# Fitting a nanobody to a Cycloclasticus UPF0033 protein

The nanobody covered a largely helical surface of its target, a UPF0033 domain-containing protein from Cycloclasticus. Leucine, valine and proline side chains lay there among acidic and basic ones.

Target sequence: MKYDITLDAKGLNCPLPLLRLKQQLQKSSPGDIIKMLATDPASHLDVGVFIDKSNHQMLRHERDDDIQCFYIKVAD

Starting nanobody: EVQLVESGGGLVQPGRSLTLSCAASGFTVDEYRMGWYRQAPGKQRELVAAILGGLTAYADSVKGRFTISRDNAKNSIYLQMNSLRPEDTALYYCAALYLDSVGMYWGQGTQVTVSS

Backbone model:
């Protein structure tokens, strides 16, 4: 899947992956697609619920063993 | 004014069960992403289990053995720990994460020791 930005949050423990995502979203342009990688077991809860309550869009969520990949489209 | 008070820790033999409790005050547990963390001597604190709404997450090392639950009426969360192993020995912490501000609140911890 095409994407514009890689946010590598592997090895970071809660709440750092969510904090890094919020920081990236604030400096990203509308329409950018962020590929976020995380290994914290709660990432699908934290990232998933945060994006669901936001204007941003979860385009894809994939998991390979303990690595989760989120593709997030930045809202206007 | 935000407080998290853990209880239920103790010394148990391998294969046995324990239930940890965390009573919250100053907020309601259904408003926060609640979690249990643990820290063994010489190791980093790690997530054990988390709950938010109807969703749960577990560390791979405890899947199938531990269950997190929430009781909104008692404003509490629980951790049911079955089939305990010596490697589960740690100080267990209750934590609350508010997703909007990324704020974390921690309890003081309760010790779980699994030994023969």
């Amino acid at each position: 899947m095409k994407y514009d930005i890689t946010l590598d949050a592997k090895g970071l423990n809660c709440p750092l992956p969510l904090l890094r995502l919020k920081q990236q979203l604030q400096k990203s342009s509308p329409g950018d697609i962020i590929k976020m990688l995380a290994t914290d077991p709660a990432s699908h809860l934290d990232v998933g619920v945060f994006i669901d309550k936001s204007n941003h869009q979860m385009l894809r969520h994939e998991r390979d063993d303990d690595i989760q990949c989120f593709y997030i489209k930045v809202a206007d | 004014e935000v407080q998290l008070v853990e209880s239920g820790g103790g010394l148990v033999q391998p294969g046995r069960s324990l239930t940890l409790s965390c009573a919250a005050s100053g907020f309601t547990v259904d408003e926060y992403r609640m979690g249990w963390y643990r820290q063994a001597p010489g190791k980093q604190r790690e997530l054990v289990a988390a709950i938010l709404g109807g969703l749960t997450a577990y560390a791979d090392s405890v899947k199938g053995r531990f269950t997190i639950s929430r009781d909104n009426a008692k404003n509490s969360i629980y951790l049911q720990m079955n089939s305990l192993r010596p490697e589960d020995t740690a100080l267990y912490y209750c934590a609350a994460l508010y997703l909007d501000s990324v704020g974390m609140y921690w309890g003081q911890g309760t010790q779980v020791t699994v030994s023969s």

Numbering runs sequentially along each chain, not by an antibody scheme. Initially, the binder's CDR1 reached target Asp46, CDR2 rested on target Leu45 and Val49, and CDR3 extended over target Cys14, Pro15, Leu18 and Lys22. All structures and changes in binding were computed, not measured. Each mutant was made from, and compared with, the incumbent, the best design so far.

## 1. Threonine in place of Arg33

With threonine in place of Arg33 in CDR1, computed binding fell sharply. The arginine had formed a salt bridge with target Asp46, which a short, neutral threonine cannot do. The mutant could not be placed reliably on the target.

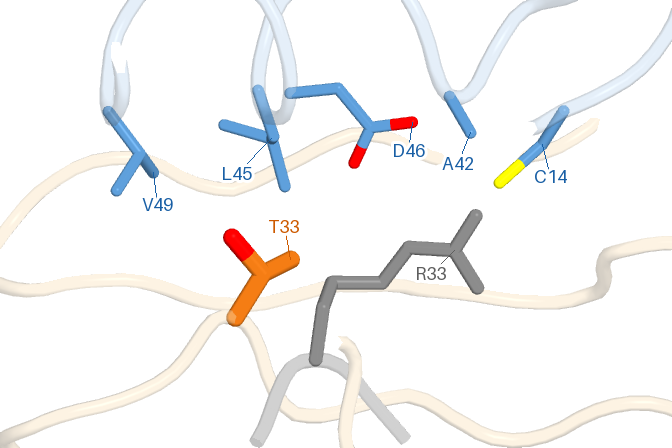
Threonine (orange) in place of Arg33 (gray), with target residues including Leu45 and Asp46 in blue. Throughout, dashed lines are the polar contacts of just the one model drawn; the text goes by what most predictions agree on, which may be fewer bonds.

## 2. Arginine in place of Gly53

Arginine in place of Gly53 in CDR2 gave a better predicted binder, which became the incumbent. Glycine had made no lasting contact, whereas arginine lay against target Val49 and formed a salt bridge with target Asp52. Its hydrocarbon stem and charged tip apparently suited these two neighbours.

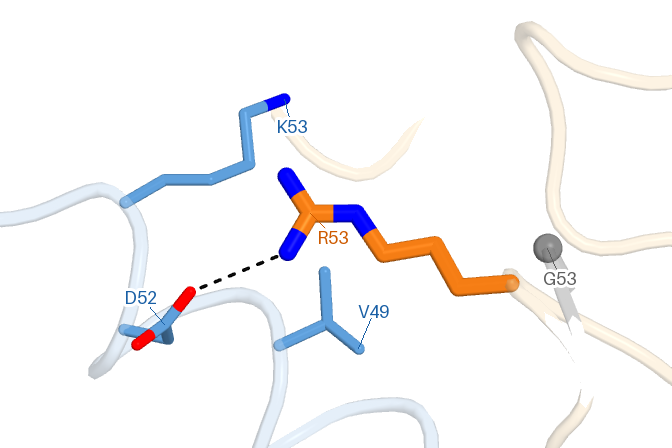
Arginine in place of Gly53, near target Val49, Asp52 and Lys53.

## 3. Arginine in place of Leu55

Arginine in place of Leu55 in CDR2 was expected to reduce affinity. It kept leucine's contact with target Leu45 and reached target Val49 and Asp52, but binder Arg53 lost its bridge to that aspartate. The two arginines seemed to compete for one partner.

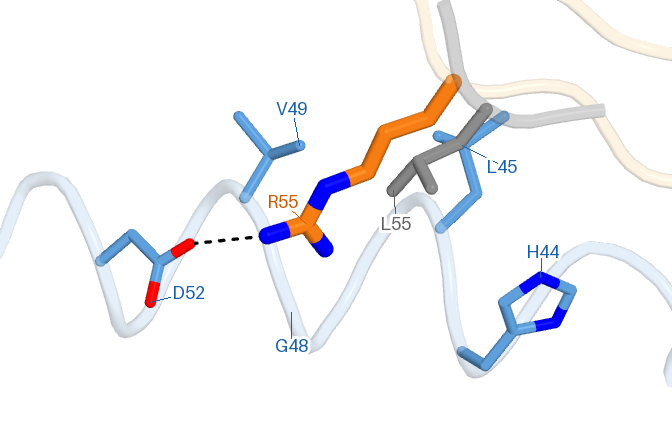
Arginine in place of Leu55, near target Leu45, Val49 and Asp52.

## 4. Glycine in place of Ala50, lysine in place of Leu52

With glycine in place of Ala50 and lysine in place of Leu52, both in CDR2, the modelled interface deteriorated greatly. Position 50 only grazed the target either way. Leucine had covered target Leu45 and Val49, lysine kept only the latter, and binder Arg53 came off that valine. Contacts gained elsewhere did not compensate. Charge on this nonpolar patch may have been costly, though neither replacement was tested alone.

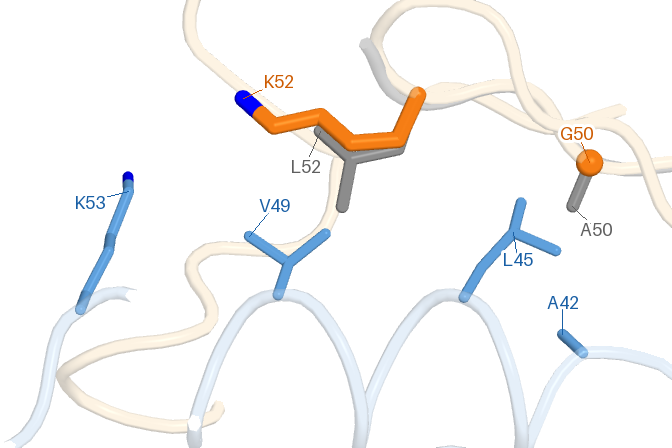
Glycine in place of Ala50 and lysine in place of Leu52, near target Ala42, Leu45 and Val49.

## 5. Aspartate in place of Leu52, threonine in place of Arg53

Aspartate in place of Leu52, with threonine in place of Arg53, made a far poorer predicted binder. The new aspartate still met target Leu45 and Val49, unsuitable partners for a carboxylate. Threonine only brushed the valine and lacked arginine's bridge to target Asp52. Either change could have contributed.

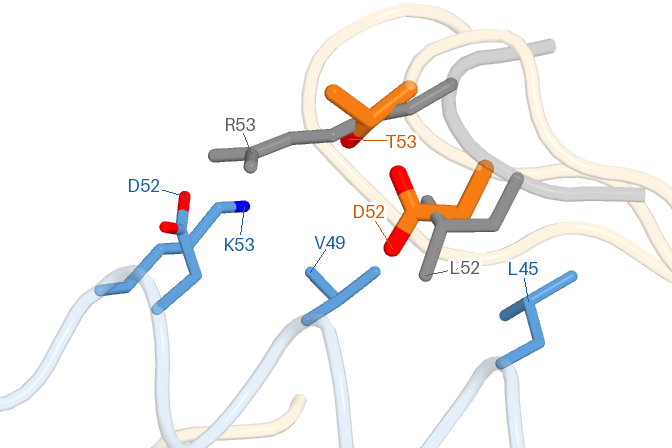
Aspartate in place of Leu52 and threonine in place of Arg53, near target Leu45, Val49 and Asp52.

## 6. Tryptophan in place of Arg53

Tryptophan in place of Arg53 left the nanobody less likely to bind, by the model. The ring preserved contact with target Val49 but could not form the salt bridge to target Asp52, suggesting that arginine's charge mattered beyond its bulk.

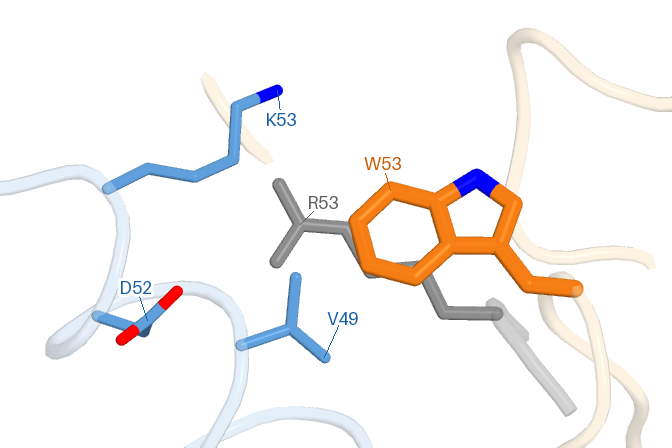
Tryptophan in place of Arg53, near target Val49, Asp52 and Lys53.

## 7. Arginine in place of Tyr58, glycine in place of Ser101

With arginine in place of Tyr58 in CDR2 and glycine in place of Ser101 in CDR3, computed binding dropped steeply. The original residues had merely skimmed target Pro41 and Lys22, respectively, so the effect was perhaps indirect. Among other shifts, binder Asp100 lost a salt bridge to target Lys53, while binder Arg53 left target Val49 and approached that like-charged lysine.

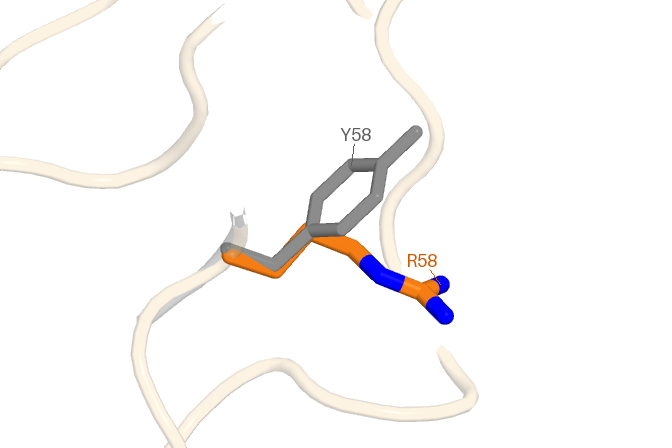
Arginine in place of Tyr58, with no target residue close enough to draw.

## 8. Serine in place of Asp30, glutamine in place of Gly103

Serine in place of Asp30 in CDR1 and glutamine in place of Gly103 in CDR3 were together expected to enhance affinity. Both joined Arg53 in the new incumbent. Neither position touched the target consistently before or after, so the contacts did not explain the gain or show which replacement mattered.

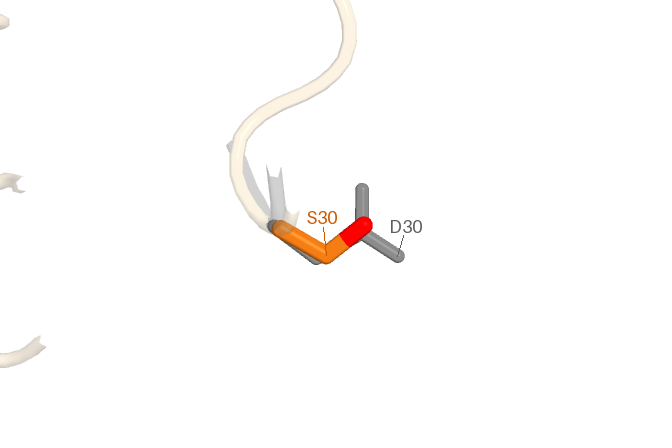
Serine in place of Asp30, with no target residue close enough to draw.

## 9. Arginine in place of Leu55, revisited

Arginine in place of Leu55, now on the new incumbent, again gave a poorer predicted binder. Beyond leucine's contact with target Leu45, it touched target Gly48 and Val49 and hydrogen-bonded to the backbone of target His44. Yet it again took target Asp52 from binder Arg53, so the salt bridge had only moved.

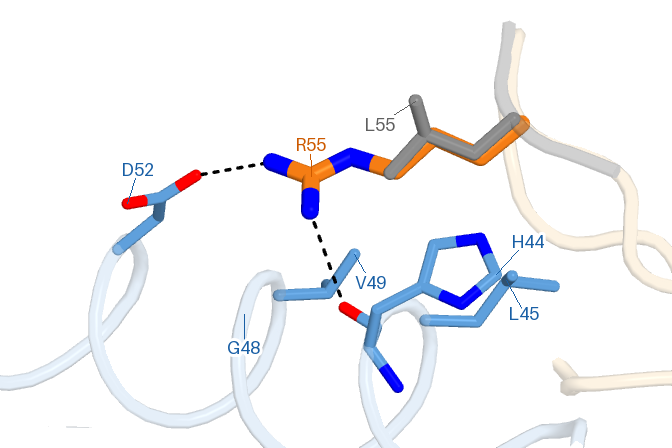
Arginine in place of Leu55, near target His44, Leu45 and Asp52.

## 10. Valine in place of Ile51

Valine in place of Ile51 in CDR2 left computed binding essentially unchanged, and the incumbent stayed. Both side chains scarcely reached target Leu45, so trimming one carbon probably cost little.

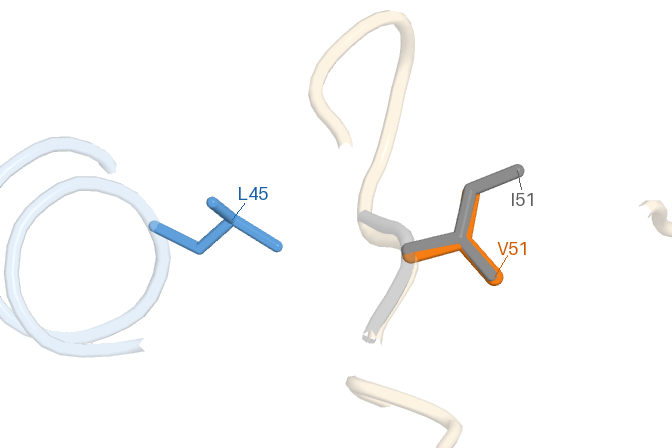
Valine in place of Ile51, near target Leu45.

## 11. Lysine in place of Asp100

Lysine in place of Asp100 in CDR3 was expected to reduce affinity greatly. The backbone hydrogen bond to target Lys22 survived, but the salt bridge to target Lys53 vanished, and binder Thr56 lost its backbone bond to target His44. A positive charge probably fitted badly beside two target lysines.

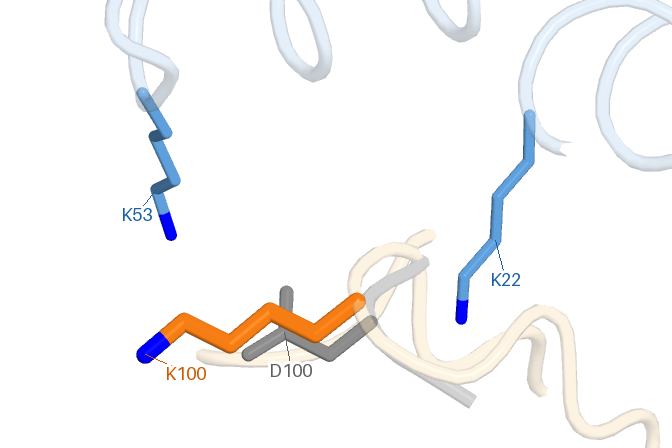
Lysine in place of Asp100, near target Lys22 and Lys53.

## 12. Lysine in place of Arg33

With lysine in place of Arg33, the mutant was about as likely to bind, by the model, and was not carried forward. Lysine gave up arginine's contact with target Leu45 but kept the bridge to target Asp46, pointing to positive charge as the main requirement.

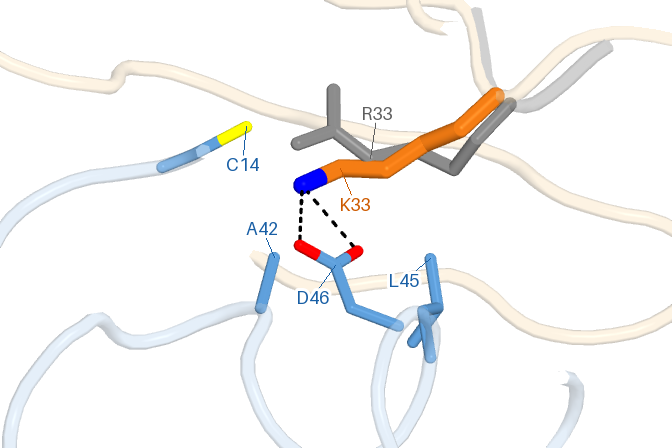
Lysine in place of Arg33, near target Leu45 and Asp46.

## 13. Methionine in place of Ile51, glutamate in place of Ser101

Methionine in place of Ile51, with glutamate in place of Ser101, sent computed binding down. The two positions remained at the fringes of target Leu45 and Lys22, respectively. Binder Leu52 lost its contact with target Leu45, a possible cause that could not be assigned to either replacement.

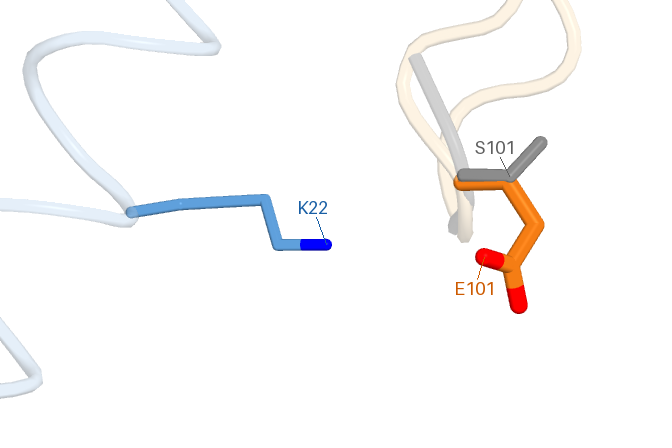
Glutamate in place of Ser101, near target Lys22.

## 14. Phenylalanine in place of Leu99

With phenylalanine in place of Leu99 in CDR3, the modelled interface deteriorated severely. The ring kept leucine's contacts with target Leu18, Asp46 and Val49 and added target Phe50 and Lys53. However, binder Arg33, Arg53 and Thr56 each lost a contact, as though the larger side chain had wedged the surfaces apart.

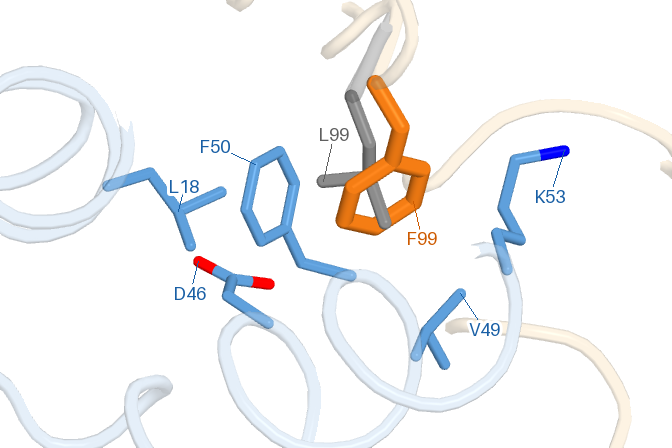
Phenylalanine in place of Leu99, near target Leu18, Val49 and Phe50.

## 15. Isoleucine in place of Arg33

Isoleucine in place of Arg33 produced a much poorer predicted binder. It touched target Leu45 and Asp46 but offered the aspartate no countercharge, the likely problem. CDR2 loosened too, with binder Leu52 leaving target Leu45 and binder Arg53 losing target Val49 and Asp52.

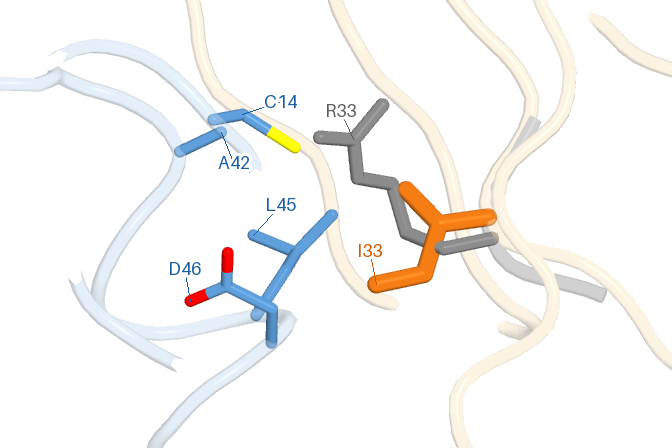
Isoleucine in place of Arg33, near target Leu45 and Asp46.

## 16. Arginine in place of Leu52, glycine in place of Arg53

Arginine in place of Leu52 and glycine in place of Arg53 made binding far less likely, by the model. The new arginine inherited leucine's contacts with target Leu45 and Val49 but sat near the positive target Lys53, while glycine forfeited the bridge to target Asp52. The charge apparently had to be precisely placed.

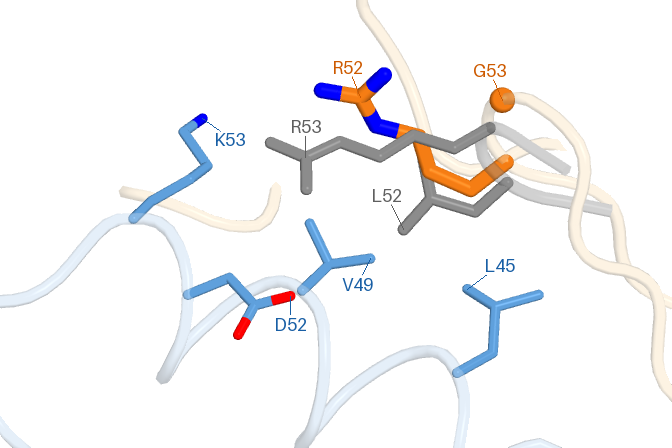
Arginine in place of Leu52 and glycine in place of Arg53, near target Val49, Asp52 and Lys53.

## 17. Leucine in place of Arg33, serine in place of Ala57

With leucine in place of Arg33 and serine in place of CDR2's Ala57, computed binding plunged. Serine hydrogen-bonded to the backbone of target Pro41, which alanine had only grazed, but binder Thr56 lost its bond to target His44. Leucine met target Asp46 without arginine's salt bridge. That loss fitted the other neutral replacements at position 33, although serine's share was not isolated.

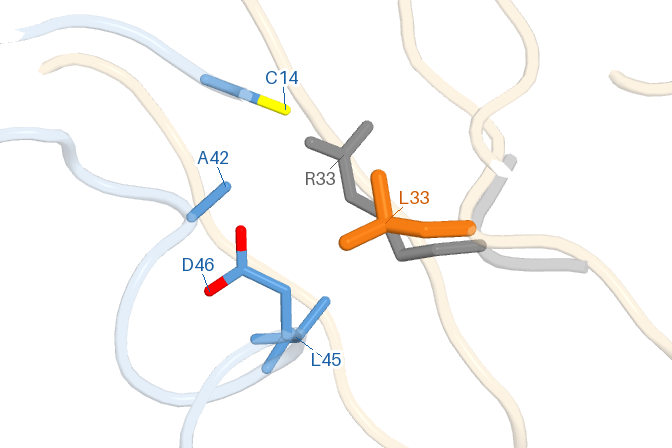
Leucine in place of Arg33, near target Leu45 and Asp46.

## The resulting design and what the target favored

The best design was mutant 8, carrying Ser30, Arg53 and Gln103. It was a far better predicted binder than the start, with a confidently modelled interface.

Final nanobody: EVQLVESGGGLVQPGRSLTLSCAASGFTVSEYRMGWYRQAPGKQRELVAAILRGLTAYADSVKGRFTISRDNAKNSIYLQMNSLRPEDTALYYCAALYLDSVQMYWGQGTQVTVSS

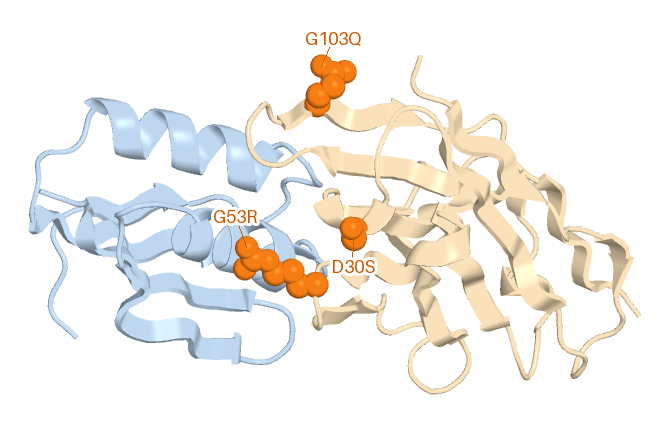
The whole final complex, with the target pale blue, the binder pale orange and side chains that differ from the start as orange spheres.

The predictions favored matched charges around a nonpolar centre: arginine or lysine at binder position 33 for target Asp46, arginine at 53 for target Asp52, and aspartate at 100 for target Lys53. Binder leucines at 52, 55 and 99 together covered target Leu18, Leu45 and Val49. Binder Leu47, Leu97, Val102 and Met104 added nonpolar contact but were never varied.

The predictions disfavored neutral residues at binder position 33, a reversed charge at 100, an aromatic ring at 99 and a competing arginine at 55. Charge at 52 also looked unfavorable, though it was tried only alongside other replacements. Extra contacts did not raise computed binding when they displaced the existing salt bridges.